Mutating an antibody Fv against a Pseudomonas ABM domain protein

The target is an ABM domain-containing protein from Pseudomonas. The site lies mostly toward its C-terminus, where a helical stretch meets a beta strand.

Target sequence: MTIEAVTTVKIRAREVDSKKVEDQLAMGAAVLSRAAGCLNCLYTRRFSRSPEWILSTYWVDRASMAENMSSHQMQDFIRDIYECSLEVDFRCFVADGK

Starting Fv: VH: QVQLKQSGAELMKPGASVKISCKATGYDLTEYWMEWVKQRPGHGLEWIGEILAEIFFYNYNEKFKGKATLTADTSSNTAYMQLSSLTSEDSAVYYCARRDRRLYSRYSFKGFDFWGQGTSVTVSS VL: DIQLTQSPASLSASVGETVTITCRASGNKEIPVAWYQQKQGKSPQLLVYNTNSLADGVPSRFSGSGSGTQYSLKINSLQPEDFGNYYCQHRLRLTTTFGGGTKLELK

Computed backbone of the complex, before any changes:
Amino acid sequence: MTIEAVTTVKIRAREVDSKKVEDQLAMGAAVLSRAAGCLNCLYTRRFSRSPEWILSTYWVDRASMAENMSSHQMQDFIRDIYECSLEVDFRCFVADGK
Amino acid sequence: QVQLKQSGAELMKPGASVKISCKATGYDLTEYWMEWVKQRPGHGLEWIGEILAEIFFYNYNEKFKGKATLTADTSSNTAYMQLSSLTSEDSAVYYCARRDRRLYSRYSFKGFDFWGQGTSVTVSS
Amino acid sequence: DIQLTQSPASLSASVGETVTITCRASGNKEIPVAWYQQKQGKSPQLLVYNTNSLADGVPSRFSGSGSGTQYSLKINSLQPEDFGNYYCQHRLRLTTTFGGGTKLELK
């Protein structure tokens, strides 16, 4: 299986909220890792240790990515991360050549 | 030059459906949220919902769930709102507007920086 | 959901005057607020975001402020083009809410 799509969720938060954000990212990554068509899901923190993270989810195809983005699980995750974050930025990337 | 151009006025019968278009020019529709707002005379502005095209992510005002359906066609750079089961209370001007792609928190909100010209929908009784 | 109560509902003023429009949130926490101007027959235009940040191209005679649950839009030295309707707006928990509006009329 090859990676055909990638979702990134960039999160910036107040330092005092860092643990809440990381708790939500751990839960979200666990849920997303079990989603149909998900090849892997992990989160990383900015090298400078500032309160910024990227959640990266790798998909087998565009359809699996799109279905997940509209799911209850994803909308619940976004609602929860919104409550403890300053900004949340979603991006979708697809394999060149389609 | 950023512009949002909406489809023209609609005169509709009760129980019908109408679909309003909002064509974006000067930017890629997928780079911003598309917001939808209702304005009835004497009722001010009322938020309907929003969609982030390409990734099919959307939020609705609970009041408009079942009434409004938001879609987008990224190949034509156009967003759509469909209103179903029309009643006289759906008679209003409807706006599309764009918002910064990021989800805001309770600490940061950048508002809607560009608006369409509005689409008047009139539902006859 | 948080309600936004604007006051006054209507305000008459002369060119050159300074006016203040207020917006009060029903909750007990500070929230970021945006302000819009809507002229007769036109769509709204963003004036202020994040409570006190001026949007691009907006004259410096406009300013926003807020403390606690009360927010203000101030217009110094009114110009003829400033008459119209003004709305505050907030977003919380993925929900957007507008205030009821303030009509600013030439006296």
């Amino acid at each position: 299986m090859t990676i055909e799509a990638v979702t990134t969720v960039k999160i910036r938060a107040r330092e005092v909220d860092s643990k809440k954000v990381e708790d939500q990212l751990a839960m979200g990554a666990a849920v997303l890792s079990r989603a149909a068509g998900c090849l892997n899901c992990l989160y990383t923190r900015r090298f400078s240790r500032s309160p910024e993270w990227i959640l990266s989810t790798y998909w087998v195809d565009r359809a699996s990515m799109a279905e997940n983005m509209s799911s209850h699980q994803m909308q619940d995750f976004i609602r929860d991360i919104y409550e403890c974050s300053l900004e949340v930025d979603f991006r979708c990337f697809v394999a060149d050549g389609k | 030059q950023v512009q949002l151009k909406q489809s023209g006025a609609e005169l509709m019968k009760p129980g019908a459906s109408v679909k309003i278009s909002c064509k974006a020019t000067g930017y890629d529709l997928t780079e911003y949220w598309m917001e939808w707002v209702k304005q009835r005379p004497g009722h001010g502005l009322e938020w309907i919902g929003e969609i982030l095209a390409e990734i099919f992510f959307y939020n609705y005002n609970e009041k408009f769930k079942g009434k409004a359906t938001l879609t987008a066609d990224t190949s034509s750079n156009t967003a759509y709102m469909q209103l179903s089961s029309l009643t006289s209370e759906d008679s209003a001007v409807y706006y599309c507007a764009r918002r910064d792609r990021r989800l805001y928190s309770r600490y940061s909100f950048k508002g809607f920086d560009f608006w369409g010209q509005g689409t008047s929908v009139t539902v006859s009784s | 959901d948080i309600q936004l109560t604007q006051s006054p509902a209507s305000l008459s003023a002369s060119v050159g005057e300074t006016v203040t429009i207020t917006c009060r949130a029903s909750g007990n926490k500070e929230i970021p607020v945006a302000w819009y101007q809507q002229k007769q027959g036109k769509s709204p235009q963003l004036l202020v975001y994040n409570t006190n940040s001026l949007a691009d191209g907006v004259p410096s005679r406009f300013s926003g402020s807020g403390s606690g649950t009360q927010y203000s839009l101030k217009i110094n030295s009114l110009q003829p083009e400033d008459f119209g309707n003004y709305y505050c707006q907030h977003r919380l928990r993925l929900t957007t809410t507008f205030g009821g509006g303030t009509k600013l009329e030439l006296k």

Every structure here is computed, and every verdict on binding is a prediction from the modelled interface, not a measurement. H: and L: mark the antibody's heavy and light chains, each numbered sequentially, and unprefixed residues are the target's. Each candidate is built on, and compared with, the best design so far, the incumbent.

At the start, CDR-H2 lies against Ala66, Met69, Gln75, Ile78, Phe90 and Cys92. CDR-H3 follows the target from Ser85 to Arg91 and reaches Arg14, while CDR-L3 meets Tyr82 and Glu83.

The first candidate, H:Tyr58Lys + H:Tyr107Trp, is predicted to perform on par with the incumbent. Position 58 loses its backbone hydrogen bond to Gln75. The tryptophan rests on Arg14 and Leu86 as the tyrosine did, but without hydrogen bonding to Arg14. Neither bond seems essential here, and the starting design stays.

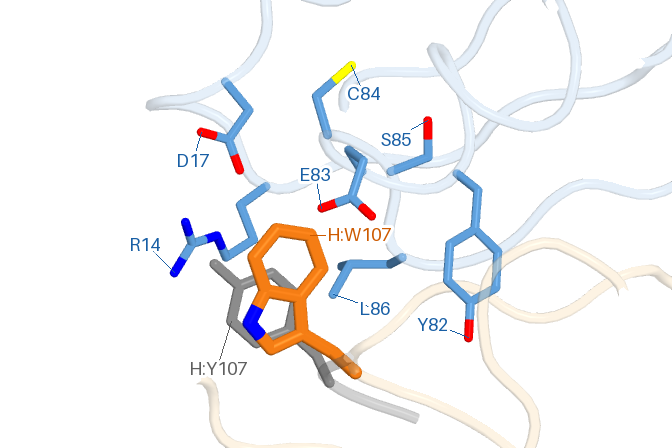
H:Tyr107Trp near Arg14 and Leu86, with the old side chain gray, the new one orange and target residues blue. Each close-up shows one of several predicted models, with close polar atoms joined by dashes; the text goes by what most predictions agree on, which may be fewer bonds.

For H:Phe56Trp + H:Tyr58Lys, the modelled interface is likely as good as the incumbent's. The larger ring gives up phenylalanine's contact with Ala66, and the lysine only grazes Gln75. These losses carry no apparent cost, but there is no gain to keep.

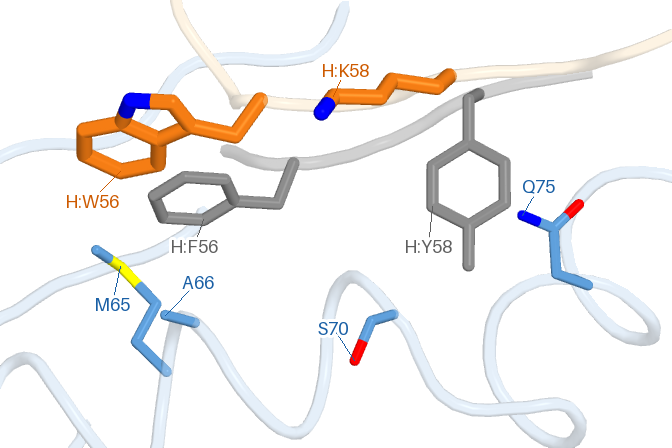
H:Phe56Trp + H:Tyr58Lys with Met65, Ala66, Ser70 and Gln75.

Should H:Leu52Met + H:Leu103Ile be made, predicted recognition stays about the same. The flexible methionine drops leucine's contact with Phe90, and position 103 remains at the fringe, brushing Glu87. Neither mutation is kept.

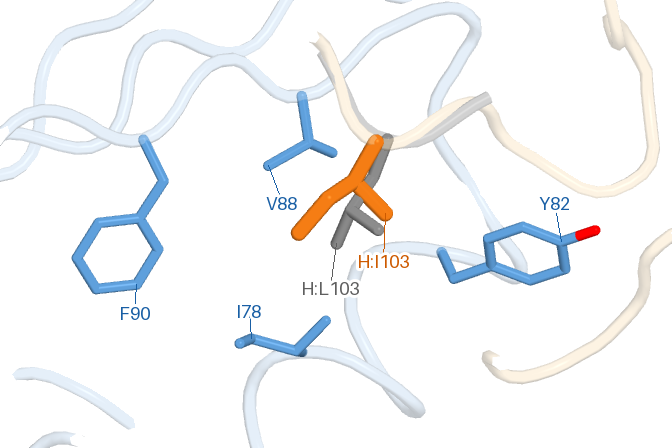
H:Leu103Ile with Ile78, Tyr82, Val88 and Phe90.

The H:Arg102Val + H:Leu103Ala candidate is predicted to perform worse than the incumbent. The arginine lay against Asp89, whereas the valine touches Glu87, and the alanine loses leucine's faint contacts. Removing a positive charge beside acidic residues could hurt, as could trimming the loop's bulk, and this pair cannot separate the two.

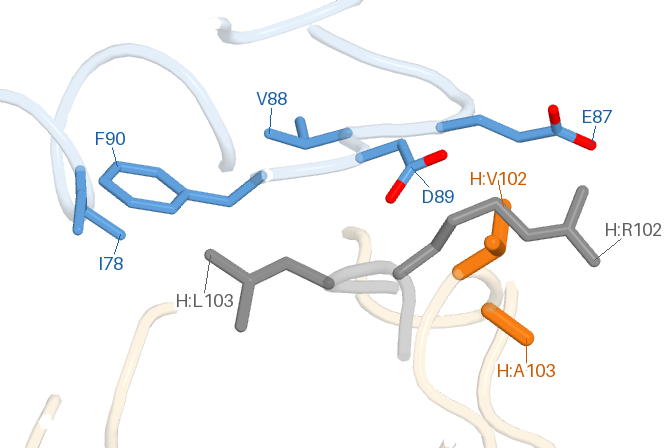
H:Arg102Val + H:Leu103Ala with Glu87, Val88, Asp89 and Phe90.

With H:Tyr58Phe, the computed interface is likely equal to the incumbent's. The backbone hydrogen bond to Gln75 survives, and the hydroxyl appears dispensable. The starting design remains in place.

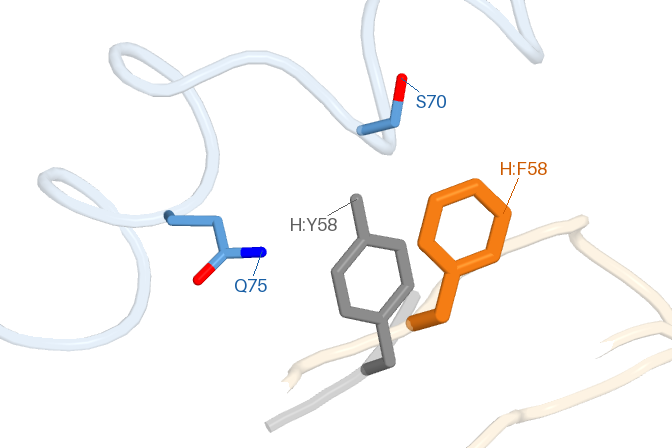
H:Tyr58Phe with Ser70 and Gln75.

Make H:Arg106Glu, and recognition is expected to improve. The arginine sat close to Arg14, positive against positive. With glutamate the pose shifts, and position 106 lies on Leu86 and forms a backbone-to-backbone hydrogen bond with it, replacing H:Ser105 as that residue's partner. H:Glu54 also gains contact with Arg91 and a hydrogen bond to the Cys92 backbone, and H:Phe56 reaches Met69. Relief of the repulsion plausibly allows this better seating. This becomes the incumbent.

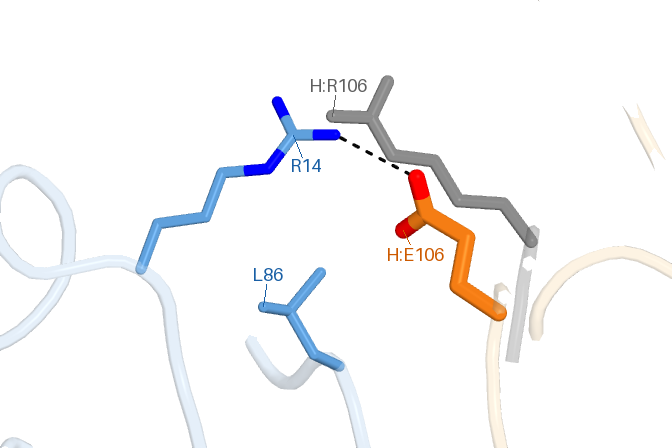
H:Arg106Glu with Arg14 and Leu86, the old binder laid onto the new pose.

The H:Phe56Trp + L:Lys29Ile candidate performs about as well as the new incumbent in the prediction. Tryptophan reproduces phenylalanine's contacts with Ala66, Met69 and Ser70 and its backbone bond to Gln75. Neither residue at L:29 holds the target. H:Trp33 now meets Tyr82 and H:Asn59 bonds to Arg79, without net benefit, so the pair is dropped.

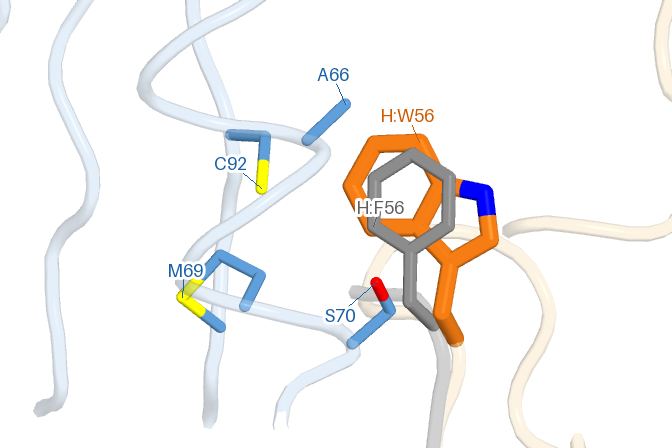
H:Phe56Trp with Ala66, Met69, Ser70 and Cys92.

For H:Ile55Asn + H:Tyr58Glu, the modelled interface is likely far worse than the incumbent's. The isoleucine sat on Met69, Phe90 and Cys92, and the tyrosine had backbone hydrogen bonds to Gln75 and Arg79. The mutant cannot be placed reliably, so its contacts are unknown. A polar amide on that hydrophobic patch is a reasonable suspect, though the glutamate may share the blame.

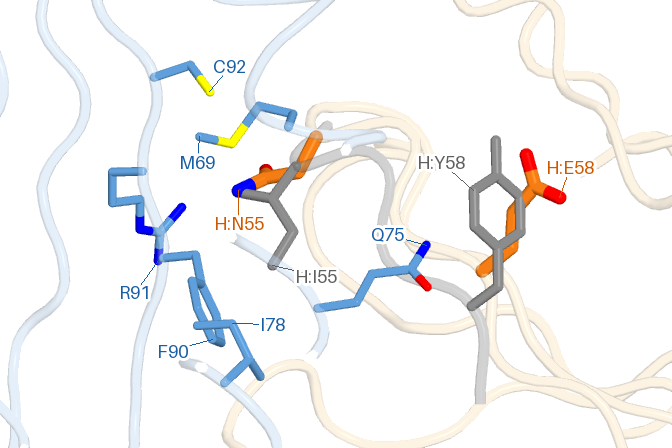
H:Ile55Asn + H:Tyr58Glu with Met69, Gln75, Ile78, Phe90 and Cys92.

Should H:Tyr58Ile be made, predicted recognition deteriorates. The backbone bonds to Gln75 and Arg79 disappear, and H:Phe56 comes off Met69. CDR-H2 may be seated less well in this pose, although lysine lost the Gln75 bond in the earlier pose without apparent penalty.

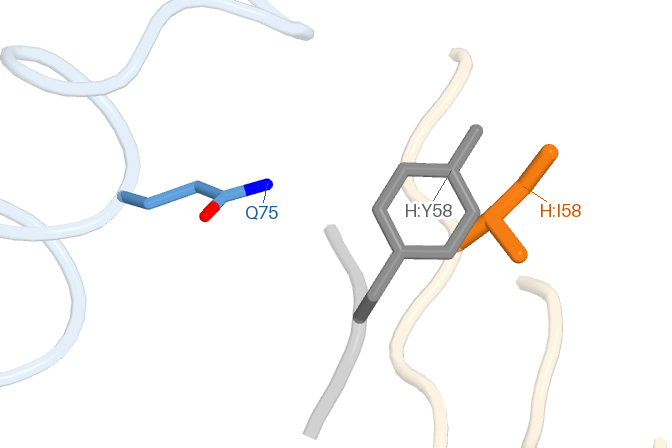
H:Tyr58Ile beside Gln75.

Against the target, H:Glu54Asp + H:Tyr104Leu is predicted to do worse than the incumbent. Aspartate, one methylene shorter, loses Arg91 and the hydrogen bond to the Cys92 backbone. Leucine keeps tyrosine's contacts with Tyr82, Leu86 and Val88 and adds Ser85 and Glu87, but loses the backbone pairing with Val88. Either lost bond could matter.

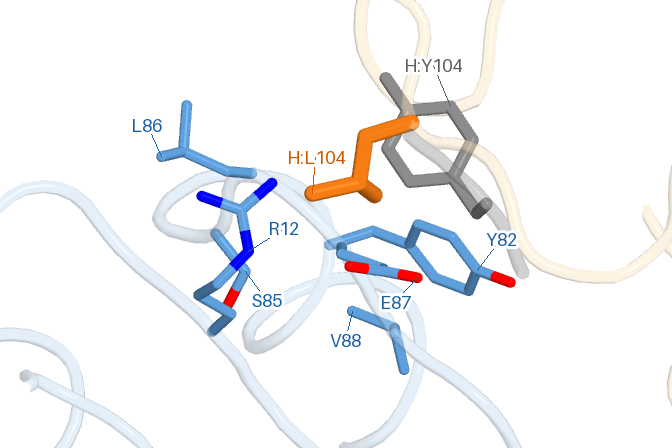
H:Tyr104Leu with Tyr82, Leu86, Glu87 and Val88.

With H:Tyr58Val + H:Arg101Glu, the computed interface is likely better than the incumbent's. Valine preserves the backbone bonds to Gln75 and Arg79. H:Arg101 bonded to the Phe90 backbone but pressed against the like-charged Arg91, while the glutamate makes no lasting contact. H:Arg102 now lies against Arg91, and H:Trp33 meets Tyr82. Less positive charge near Arg91 is a plausible explanation, but neither mutation is tested alone. Both are carried forward.

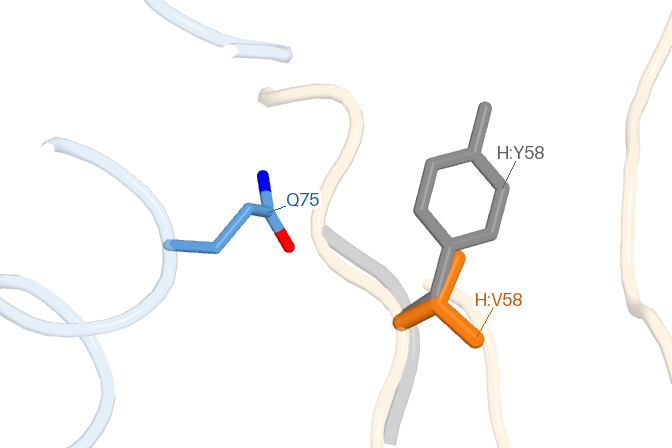
H:Tyr58Val beside Gln75.

Make H:Tyr104Trp, and recognition is expected to deteriorate sharply. Tryptophan keeps the backbone bond with Val88, but its packing moves off that residue toward Ser85 and Glu87. H:Trp33 loses Tyr82 and H:Phe57 loses Arg79, suggesting that the bigger ring disturbs its neighbors' fit.

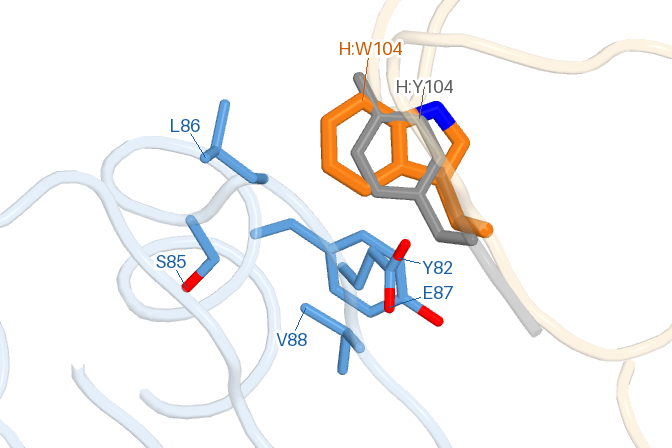
H:Tyr104Trp with Tyr82, Ser85, Leu86, Glu87 and Val88.

The H:Tyr107Ile + L:Leu94Gln candidate is predicted to perform far worse than the incumbent. Isoleucine only skims Leu86, where the tyrosine packed. Glutamine keeps Tyr82 and hydrogen bonds to Glu83 but loses leucine's contact with Arg79, and L:Arg93 stops packing on Glu83. The new bond and some added contacts elsewhere seem poor compensation, though the cost cannot be assigned to either mutation.

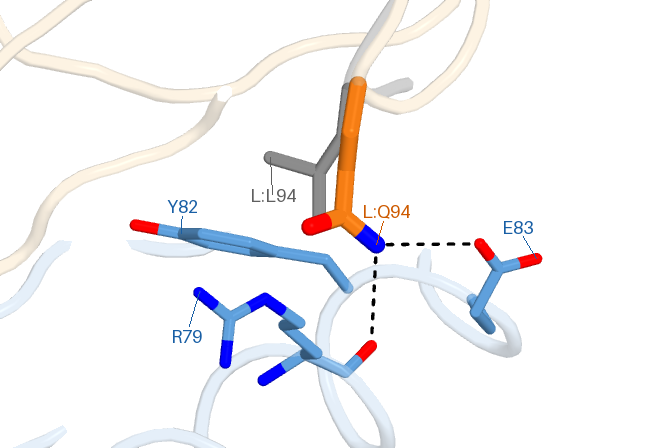
L:Leu94Gln with Arg79, Tyr82 and Glu83.

For H:Tyr104Phe, the modelled interface is likely worse than the incumbent's. Phenylalanine retains tyrosine's contacts, including the Val88 backbone bond, and adds Glu87. Nearby, H:Phe57 trades Gln75 for Tyr82, and L:Arg93 bonds to the Ser85 backbone. The hydroxyl seems to matter, but the contacts do not show why.

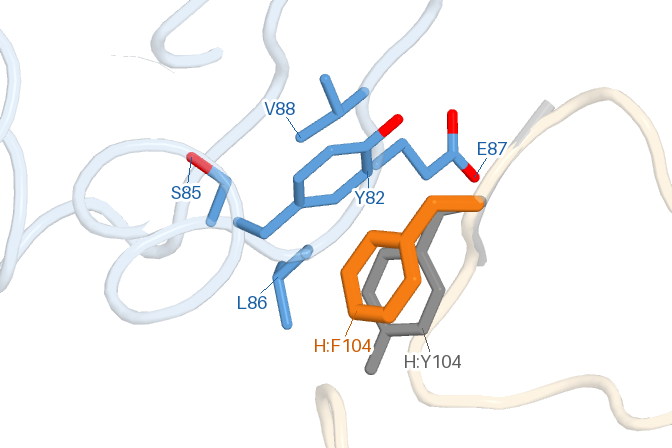
H:Tyr104Phe with Tyr82, Leu86, Glu87 and Val88.

Should H:Phe56Trp + H:Leu103Ile be made, predicted recognition improves. Tryptophan keeps Ala66, Met69 and the Gln75 backbone bond while extending to Ser70. Isoleucine lies on Asp89 as leucine did, and H:Phe57 gains Tyr82. Fuller coverage of the helical surface may help. Each mutation appeared earlier in pairs that changed little, so the gain may depend on their combination or the altered background. Both join the incumbent.

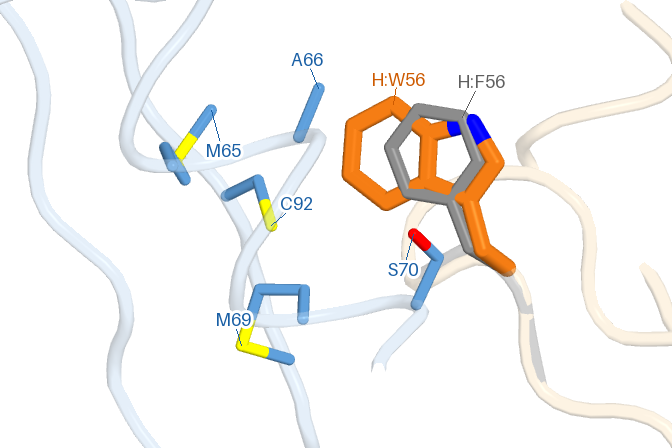
H:Phe56Trp with Met65, Ala66, Met69, Ser70 and Cys92.

The H:Glu31Asp + L:Lys29Ile candidate is predicted to perform on par with the incumbent. Neither acid at H:31 engages the target. Isoleucine removes a positive charge near Arg14, and H:Trp56 picks up Met65, yet no benefit follows, so not every like-charge neighbor appears costly. The incumbent stays.

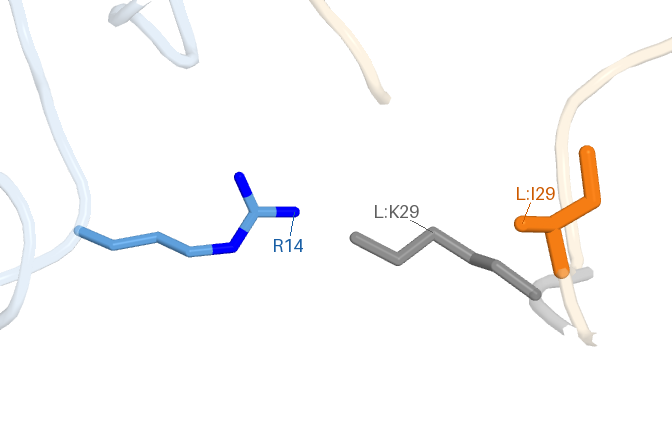
L:Lys29Ile near Arg14.

The best design overall carries H:Phe56Trp + H:Tyr58Val + H:Arg101Glu + H:Leu103Ile + H:Arg106Glu. It is predicted to bind far better than the start, with a confidently modelled interface.

Final Fv: VH: QVQLKQSGAELMKPGASVKISCKATGYDLTEYWMEWVKQRPGHGLEWIGEILAEIWFVNYNEKFKGKATLTADTSSNTAYMQLSSLTSEDSAVYYCARRDERIYSEYSFKGFDFWGQGTSVTVSS VL: DIQLTQSPASLSASVGETVTITCRASGNKEIPVAWYQQKQGKSPQLLVYNTNSLADGVPSRFSGSGSGTQYSLKINSLQPEDFGNYYCQHRLRLTTTFGGGTKLELK

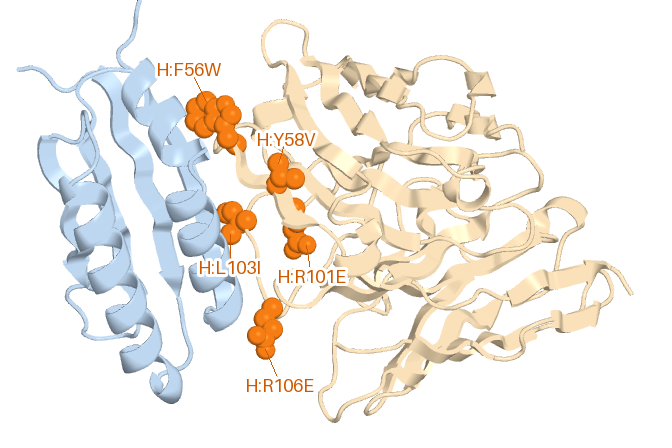
The final complex, with the target pale blue, the binder pale orange and side chains that differ from the start as orange spheres.

So what does this target want? Along the strand, the predictions favor a CDR-H3 that pairs backbone to backbone with Leu86 and Val88 and carries less positive charge. Glutamate at H:106 has the clearest support and forms a salt bridge with Arg14 in the final model. Glutamate at H:101 is favored alongside valine at H:58, but H:Arg102, which ends up bonded to the Phe90 backbone, looks worth keeping. H:104 prefers tyrosine against Tyr82, Leu86 and Val88, with phenylalanine worse and tryptophan far worse.

On the helical side, the predictions favor a hydrophobic CDR-H2: isoleucine at H:55 on Ile78 and Phe90, tryptophan at H:56 over Ala66, Met69 and Ser70, and phenylalanine at H:57 against Ile78 and Tyr82. H:58 bonds through its backbone and accepts several side chains, though isoleucine does poorly. Evidence from paired mutations also favors glutamate's reach at H:54, an aromatic ring at H:107 and leucine at L:94. Avoid arginine at H:106, and be wary of shortening side chains that reach the strand or making the hydrophobic contacts polar.